A binder for this site must cover a helix and the loops beside it, where nonpolar side chains lie among polar groups and exposed backbone. The chemical problem is to shield the former from water without leaving the latter short of hydrogen-bond partners. The target is a subtilisin inhibitor domain-containing protein from Actinoplanes, and the binder is a nanobody.

Target sequence: MIGLAATLAAVAGAAGPAAADTGDSGPRGAAHSKLTLTYQAKVVHLTCRPAGGDHPRPVQACATLRDIDGNPSRLKPGDAFCMLLYAPVTARVQGTWEGRSVRWQQTYGNSCEMARATGVLFQF

Starting nanobody: QVQLQESGGGLVQPGGSLRLSCAASGDTSFIIQTGWYRQSPGKQRELVATIDVFGGTNHVYSVKGRFTISRENAKNAWYLQMNSLKPEDTGVYYCHAALFTGRSSWGQGTQVTVSS

A model of the two together, with the target as the first chain:
């Protein structure tokens, strides 16, 4: 279905064929990593090596990901205090990190818990 | 390191209002939650309100409905609007920032006095 829709989207005015940014894996354009970060209705695109995209602090975001080898499952919450309030929020990362697929999602009990676990990554 | 500067304290009559301001400087990208604490003479410092970097807020029961915490991301600043002030709200108010690293930063405090 989406594949058929993608084929139909190709009818809708394909940019140049496979000139660059057409897939989700491997090097595309100049960047070694391309990730989509999602929090609520906000979506940003992050590139690393070189750091870029529309994340407001891409250098710091890439450094955070590099420290965990591009694996968001290795994020460790810091020691900051959070009130025990239930107001769940979900964060997502998908794309490629240095040629490897990344698809990660985590629901936190509240936004403070998310903030202390993810640092700068979702501060957009 | 993050440095915090409070302003807006003072003397006010019961039922009055004050707005406290806290401005942050330094490595502010590490801030994940900010807030206000207060301390009355002879008592321990207690939480008043918090706001995290995503806008989630919490107010302790004794101030809920009277105090409102807010923040301005562009200015690295947060505020405590204090309405319907009571004598028991008297104390030194400290702004606080929790950093991703687990460290905290505190302001020097601003006096709020509510007296008839």

All structures and effects described here come from prediction rather than measurement, and real binding may differ. Residues are numbered sequentially along each chain, not by an antibody convention. Each mutant is made from, and compared with, the best design so far, called the template.

## Mutant 1: G56S + S104Q

With G56S + S104Q, the binder is predicted to bind the target far less avidly. In the template, Gly56 of CDR2 grazes the target's Ser111, while Ser104 of CDR3 has no lasting contact. The mutant cannot be placed reliably on the target. A side chain at 56 may crowd the helix, but the replacements cannot be separated here.

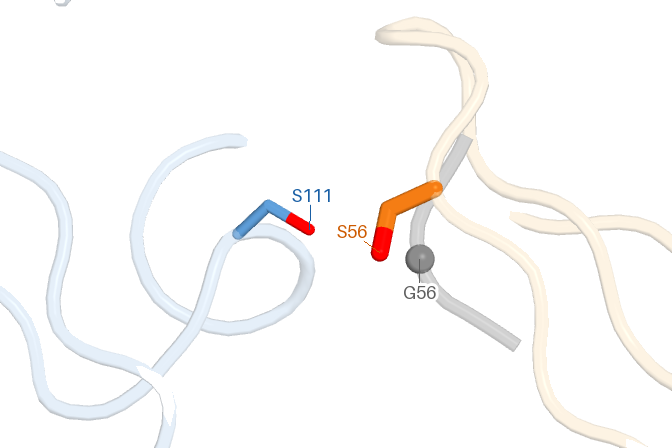
G56S beside target Ser111, with the old side chain gray, the new one orange and target residues blue. Each close-up shows one of several predicted models, with close polar atoms joined by dashes; the discussion ignores those that don't recur across predictions.

## Mutant 2: D52P + N58Y

When D52P + N58Y is introduced, predicted affinity falls steeply. In CDR2, Asp52 hydrogen-bonds to the target's Ser111 and the backbone of Cys112, and Asn58 rests against target Met83 and Leu85. No dependable pose emerges. Proline cannot reproduce the aspartate's bonds and constrains the loop, a plausible cause, though tyrosine is not cleared.

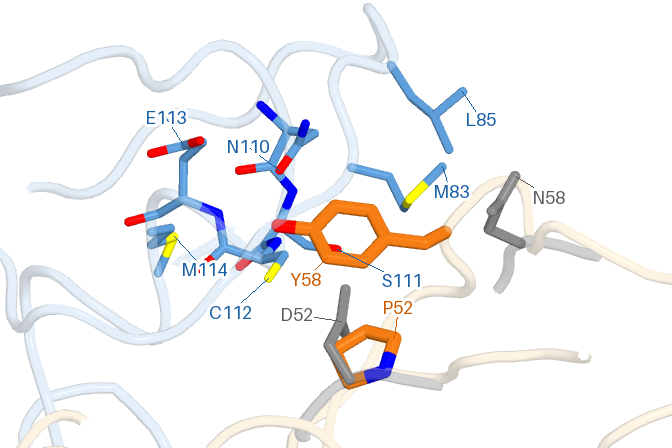
D52P and N58Y laid onto the template's pose, near target Met83, Leu85, Ser111 and Cys112.

## Mutant 3: F54D + F100L

F54D + F100L renders the binder much less potent in predicted binding. Phe54 of CDR2 occupies a largely nonpolar pocket formed by target Tyr39, Ser111, Met114, Ala115, Phe122 and Gln123. Phe100 of CDR3 lies against target Arg116 and Gly119. The mutant's position is uncertain. Burying a charge in the pocket would be costly, and leucine also offers less surface at 100.

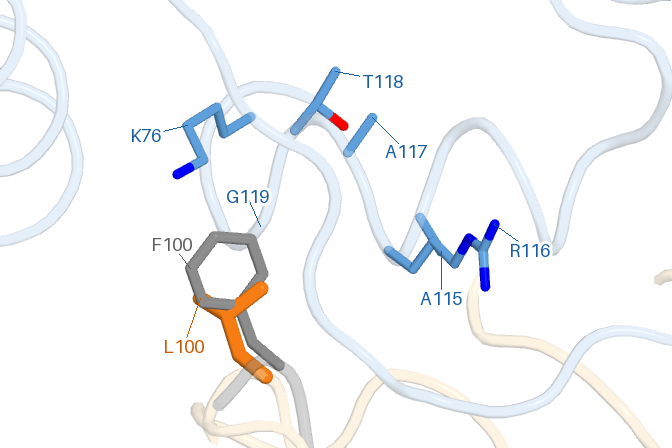
F100L laid onto the template's pose, near target Lys76, Arg116 and Gly119.

## Mutant 4: F54T + G102Y

With F54T + G102Y, the binder is expected to bind far less avidly, and no convincing complex forms. Threonine is probably too short and polar for the pocket Phe54 fills. Gly102 of CDR3 only brushes target Asp79 and Ala80, so a ring there could also disturb the fit.

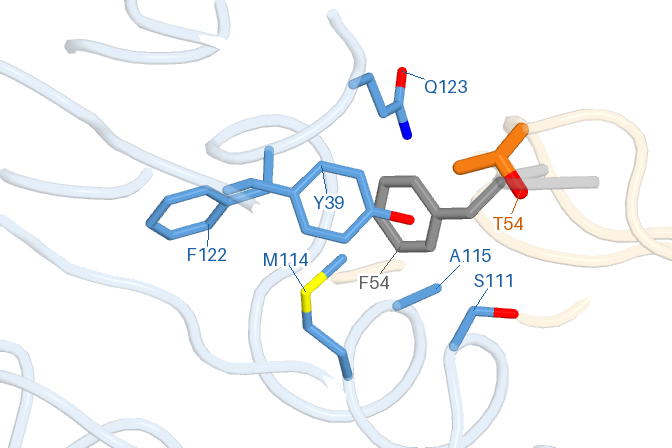
F54T among target Tyr39, Met114, Ala115 and Phe122.

## Mutant 5: D52E + G102N

When D52E + G102N is put into the binder, computed affinity drops sharply, leaving no trustworthy pose. Glutamate keeps the charge of Asp52, but its extra methylene may carry the carboxylate past target Ser111 and Cys112. Losing the flexibility of the binder's Gly102 is another possible cause.

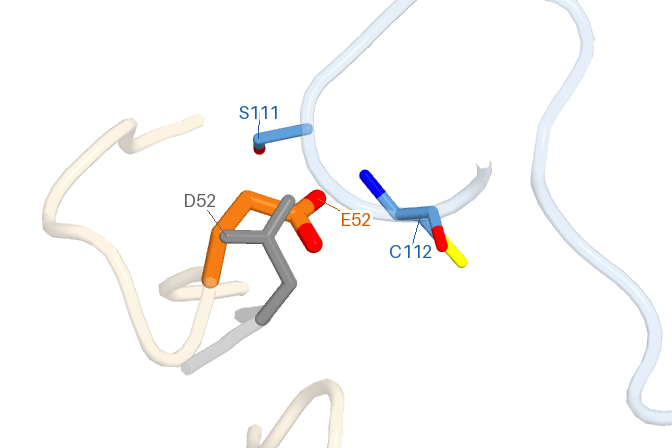
D52E beside target Ser111 and Cys112.

## Mutant 6: I32R + L99F

I32R + L99F makes the binder far less potent in the prediction. Ile32 of CDR1 nestles against target Ala80, Ala115 and Arg116, whereas Leu99 of CDR3 just reaches Ala80. The mutant finds no settled position. Arginine would bring positive charge near the target's own arginine, and phenylalanine adds bulk that may not fit.

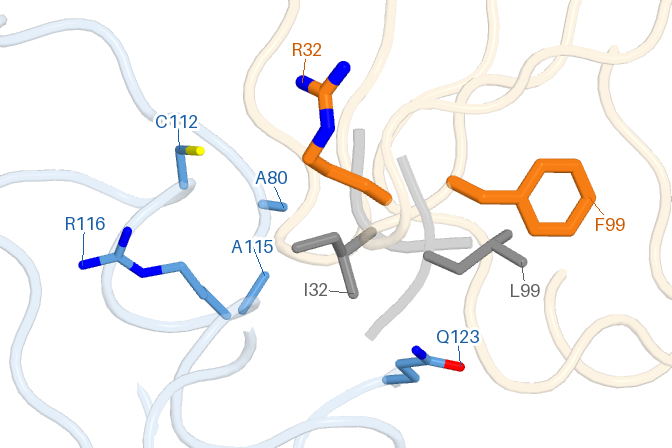
I32R and L99F near target Ala80, Ala115 and Arg116.

## Mutant 7: Q33M + V53N

With Q33M + V53N, predicted binding is far less avid. Gln33 of CDR1 hydrogen-bonds to the backbone of target Phe81, and Val53 of CDR2 leans on target Gln123. Methionine cannot make that bond, and asparagine turns a nonpolar contact polar. Without a reliable pose, it is unclear which matters.

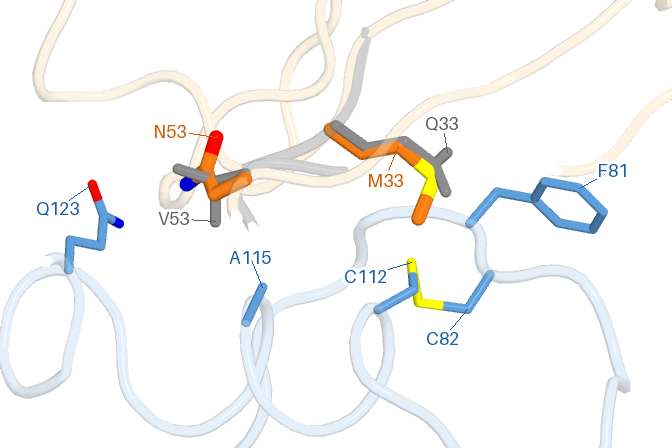
Q33M and V53N laid onto the template's pose, near target Phe81, Cys112 and Gln123.

## Mutant 8: I32Y + G56A

When the binder receives I32Y + G56A, expected affinity falls a long way, and the pose becomes uncertain. Tyrosine may be too large for the space Ile32 occupies by target Ala80 and Ala115. Alanine, like serine earlier, adds a side chain where Gly56 approaches target Ser111.

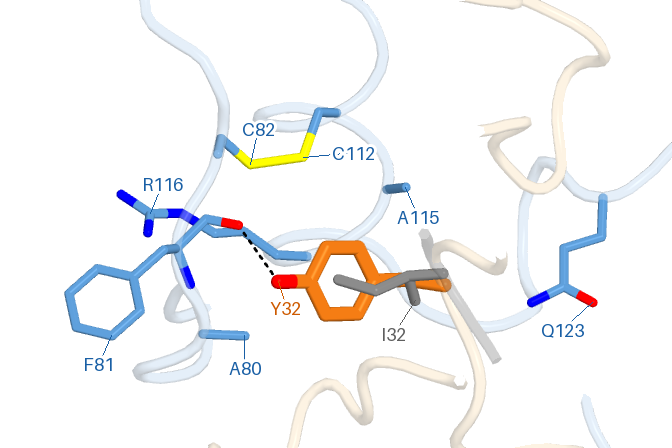
I32Y near target Ala80, Ala115 and Arg116.

## Mutant 9: F54E + G102R

F54E + G102R leaves the binder much less potent in modelled binding, with no credible placement. Glutamate reaches farther than aspartate but would still bring charge into the nonpolar pocket. Arginine at 102 might be expected to pair with target Asp79, yet nothing here shows a benefit.

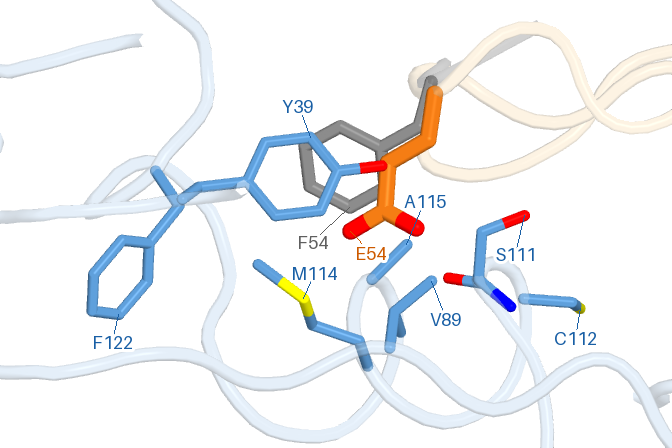
F54E laid onto the template's pose, among target Tyr39, Met114, Ala115 and Phe122.

## Mutant 10: F54L + F100W

With F54L + F100W, the binder is predicted to bind far more avidly. Leu54 touches the same pocket residues as phenylalanine, so an aromatic ring appears unnecessary there.

Where Phe100 lay against target Arg116 and Gly119, Trp100 rests on Pro77 and Gly78. It also hydrogen-bonds to the backbone of Arg116, something the indole NH allows and a phenyl ring does not, and its own backbone bonds with that of target Asp79. These additions suggest a better anchored CDR3, although either replacement could supply the gain. This mutant becomes the template.

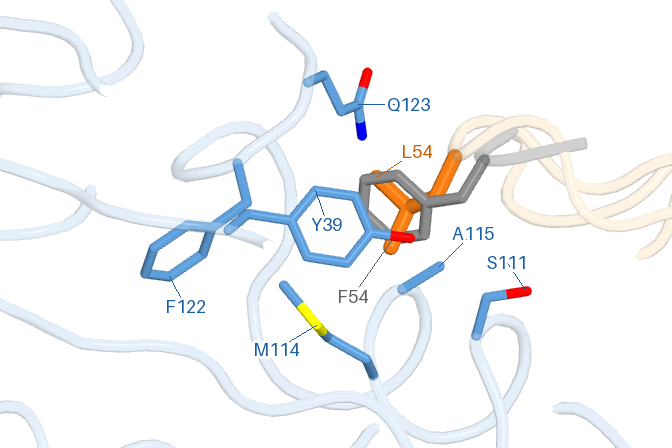
F54L among target Tyr39, Ser111, Met114, Ala115, Phe122 and Gln123.

## Mutant 11: T34M + R103K

When T34M + R103K is introduced, predicted affinity holds about level. Neither position 34 in CDR1 nor 103 in CDR3 engages the target steadily, before or after. The binder's Ile32 loses touch with target Ala115 at little apparent cost. The template is unchanged.

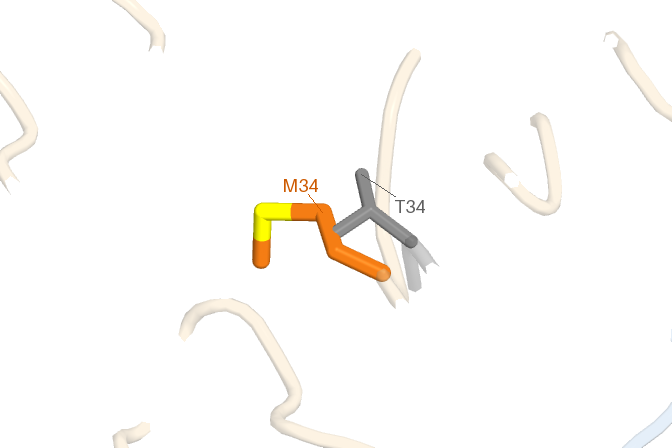
T34M, with no target residue close enough to be drawn.

## Mutant 12: G56S + S104Q

G56S + S104Q, now on the Leu54 and Trp100 template, renders the binder far less potent in predicted binding. Ser56 hydrogen-bonds to target Ser111, which glycine only grazed, but the binder's Asp52 stops packing against target Cys112. Position 104 remains out of steady contact. The new bond may come at the price of unsettling CDR2.

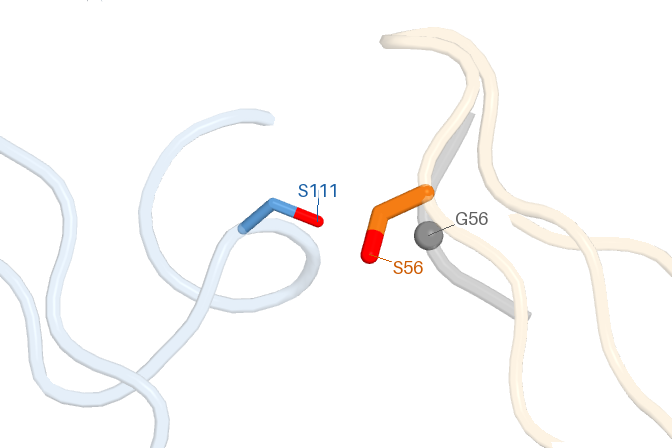
G56S beside target Ser111.

## Mutant 13: L54Y + N58D

With L54Y + N58D, the binder is expected to bind much less avidly and has no dependable pose. Since phenylalanine fitted the pocket, tyrosine's hydroxyl is the likelier difficulty at 54. Aspartate also places a charge where Asn58 lay against the nonpolar target Leu85.

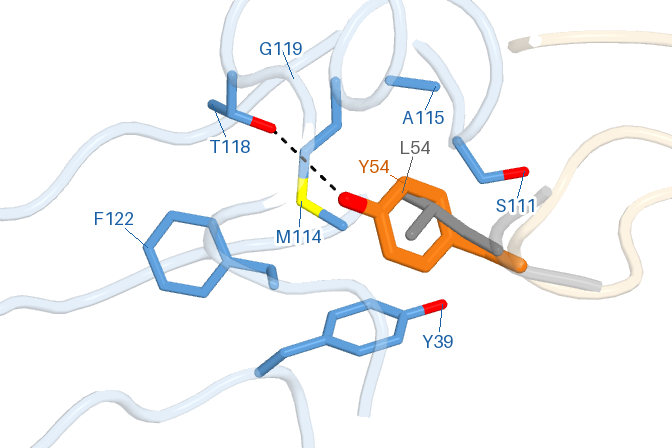
L54Y near target Tyr39, Met114, Ala115 and Phe122.

## Mutant 14: L54V + R103K

When L54V + R103K is put into the binder, computed affinity falls steeply and the placement becomes unreliable. R103K was tolerated in mutant 11, so suspicion rests on valine. It is nonpolar, but shorter than leucine and branched nearer the backbone, and probably underfills the pocket.

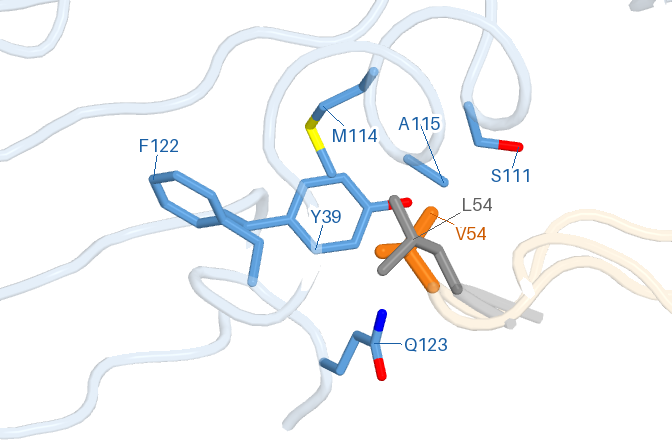
L54V among target Tyr39, Met114, Ala115 and Phe122.

## Mutant 15: I32Y + L54H

I32Y + L54H makes the binder far less potent in the prediction, again without a clear pose. Histidine would put polar nitrogens in the pocket that leucine fills. Tyrosine at 32, beside target Ala80 and Ala115, also accompanied the loss in mutant 8, so both replacements are suspect.

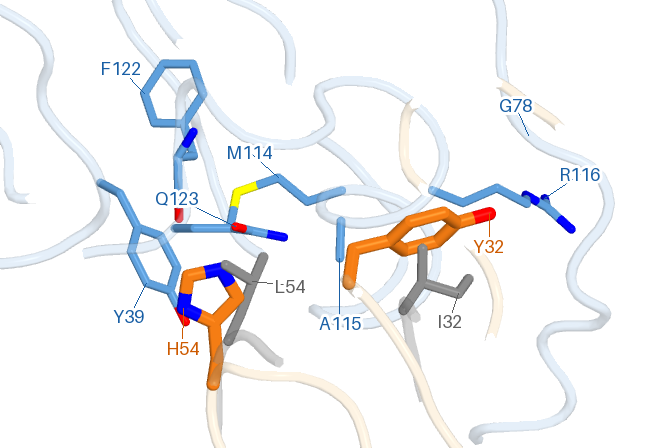
I32Y and L54H near target Tyr39, Met114, Ala115, Arg116 and Phe122.

## Mutant 16: A98G + S104Q

With A98G + S104Q, the binder is predicted to bind more avidly. Ala98 of CDR3 skimmed target Ala80, whereas Gly98 has no steady contact, nor does either residue at 104. The contacts do not explain the gain, though CDR3 may settle differently. Because S104Q is acceptable here, G56S looks the likelier cause of the losses in mutants 1 and 12. Both replacements enter the template.

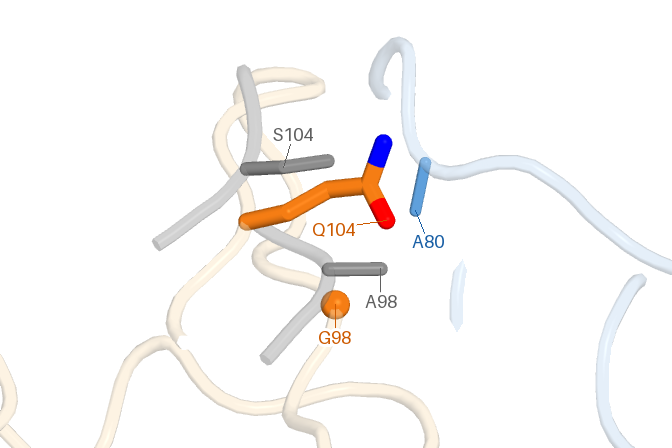
A98G and S104Q, with target Ala80 drawn.

## Mutant 17: G56S + W100F

When G56S + W100F is introduced, expected affinity drops sharply. Trp100 lay on target Gly78, its backbone bonded to Asp79 and Ala80. Phe100 touches Pro77, Gly78 and Arg116 and keeps the Asp79 bond, but not the one to Ala80.

Ser56, like glycine, merely grazes target Ser111, and the binder's Asp52 again loses its packing against target Cys112. This recurrence implicates serine, so the value of tryptophan alone remains unresolved.

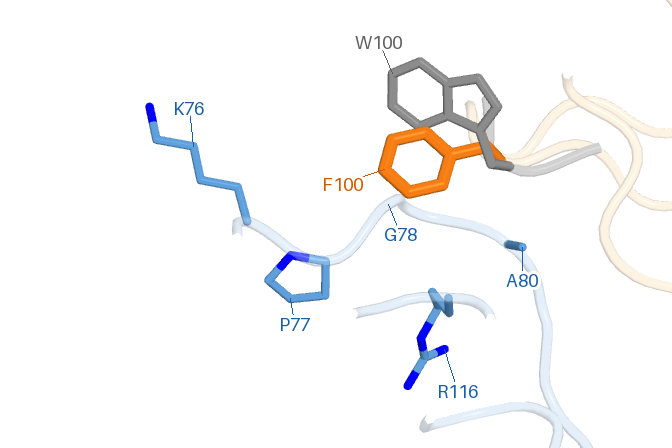
W100F near target Pro77, Gly78, Ala80 and Arg116.

## Mutant 18: Q33V + N58Y

Q33V + N58Y renders the binder more potent in predicted binding. In this template Gln33 packs against target Cys112, and valine preserves that contact with a compact nonpolar group. Asn58 reached only target Leu85, while Tyr58 spans both Met83 and Leu85, a surface well suited to a broad ring.

Trp100 gives up its backbone bond to target Ala80, but improved nonpolar packing may outweigh this. The result also points to proline as the difficulty in mutant 2. Both replacements are carried forward.

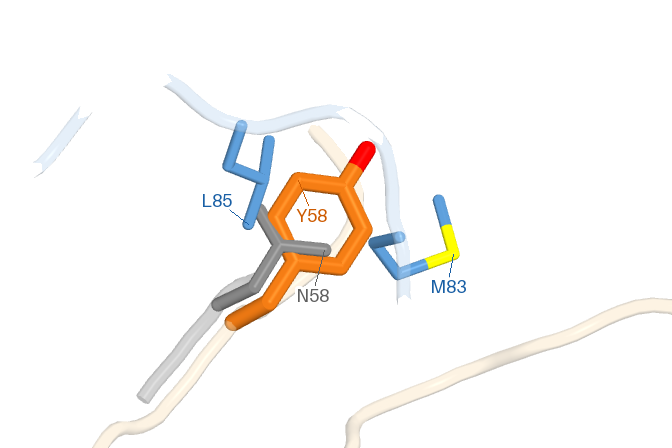
N58Y beside target Met83 and Leu85.

## Mutant 19: D52L + G56I

With D52L + G56I, the binder is expected to bind far less avidly. Leu52 touches target Asn110 and Cys112 but lacks the aspartate's hydrogen bonds. Ile56 meets target Ala87, and the bond from the Gly56 backbone to target Ser111 disappears.

The binder shifts. Its Ile32 and Thr50 gain contacts with target Cys112 and Met83, respectively, and Trp100 regains its bond to Ala80. However, Val53 leaves target Gln123, and Leu54 loses Met114 and Ala115. The polar anchors probably helped seat CDR2 in the pocket. The template is retained.

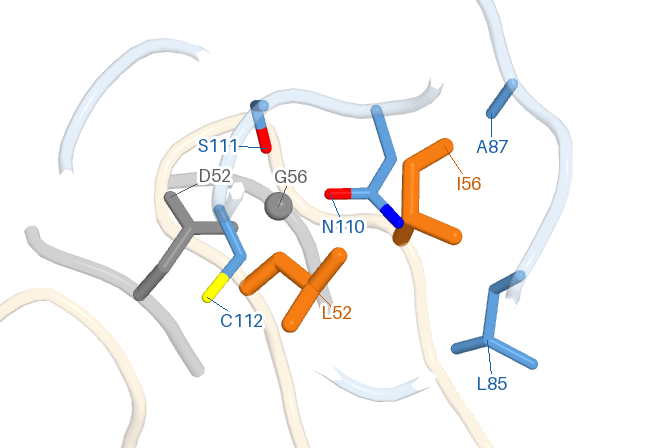
D52L and G56I near target Ala87, Asn110, Ser111 and Cys112.

## What the target favors

The best design is mutant 18, which carries Q33V + F54L + N58Y + A98G + F100W + S104Q. Its modelled interface is confident, and its predicted binding is far better than that of the starting nanobody.

Final sequence: QVQLQESGGGLVQPGGSLRLSCAASGDTSFIIVTGWYRQSPGKQRELVATIDVLGGTYHVYSVKGRFTISRENAKNAWYLQMNSLKPEDTGVYYCHAGLWTGRQSWGQGTQVTVSS

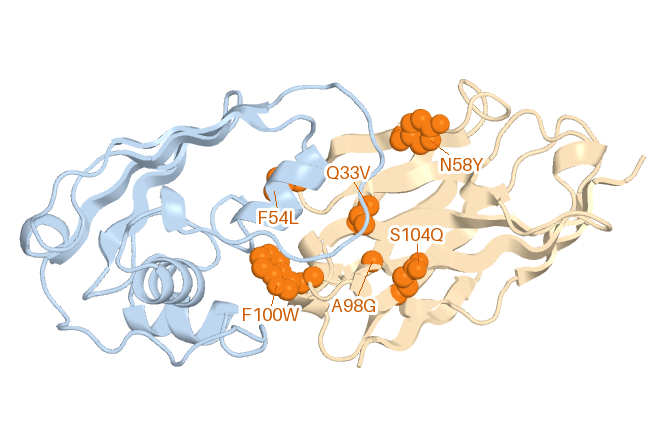
The final complex, with the target pale blue, the binder pale orange and side chains that differ from the start shown as orange spheres.

Every mutant combines two replacements, so preferences at single positions are inferences. The predictions favor a CDR2 that joins precise polar anchoring to nonpolar packing. Asp52 bonds to the target's helix at Ser111 and Cys112, and Gly56 approaches Ser111 with its backbone. Position 54 needs a hydrophobic side chain large enough for the pocket by target Tyr39, Met114 and Phe122, with leucine in the best design and phenylalanine also fitting.

Around this core, the predictions favor aliphatic residues at 32, 33 and 53, and Tyr58 with framework Leu47 on the target's patch at Met83 and Leu85. In CDR3 they favor Trp100, lying against target Gly78 and Arg116 with a backbone bond to Asp79. Gly98 and Gln104 help as a pair without steady contact.

The choices to avoid, on these predictions, are charged, polar or short side chains at 54, any side chain at 56, replacement of Asp52, and large residues at 32. Replacing Gly102 also accompanies only losses, though always alongside another suspect change.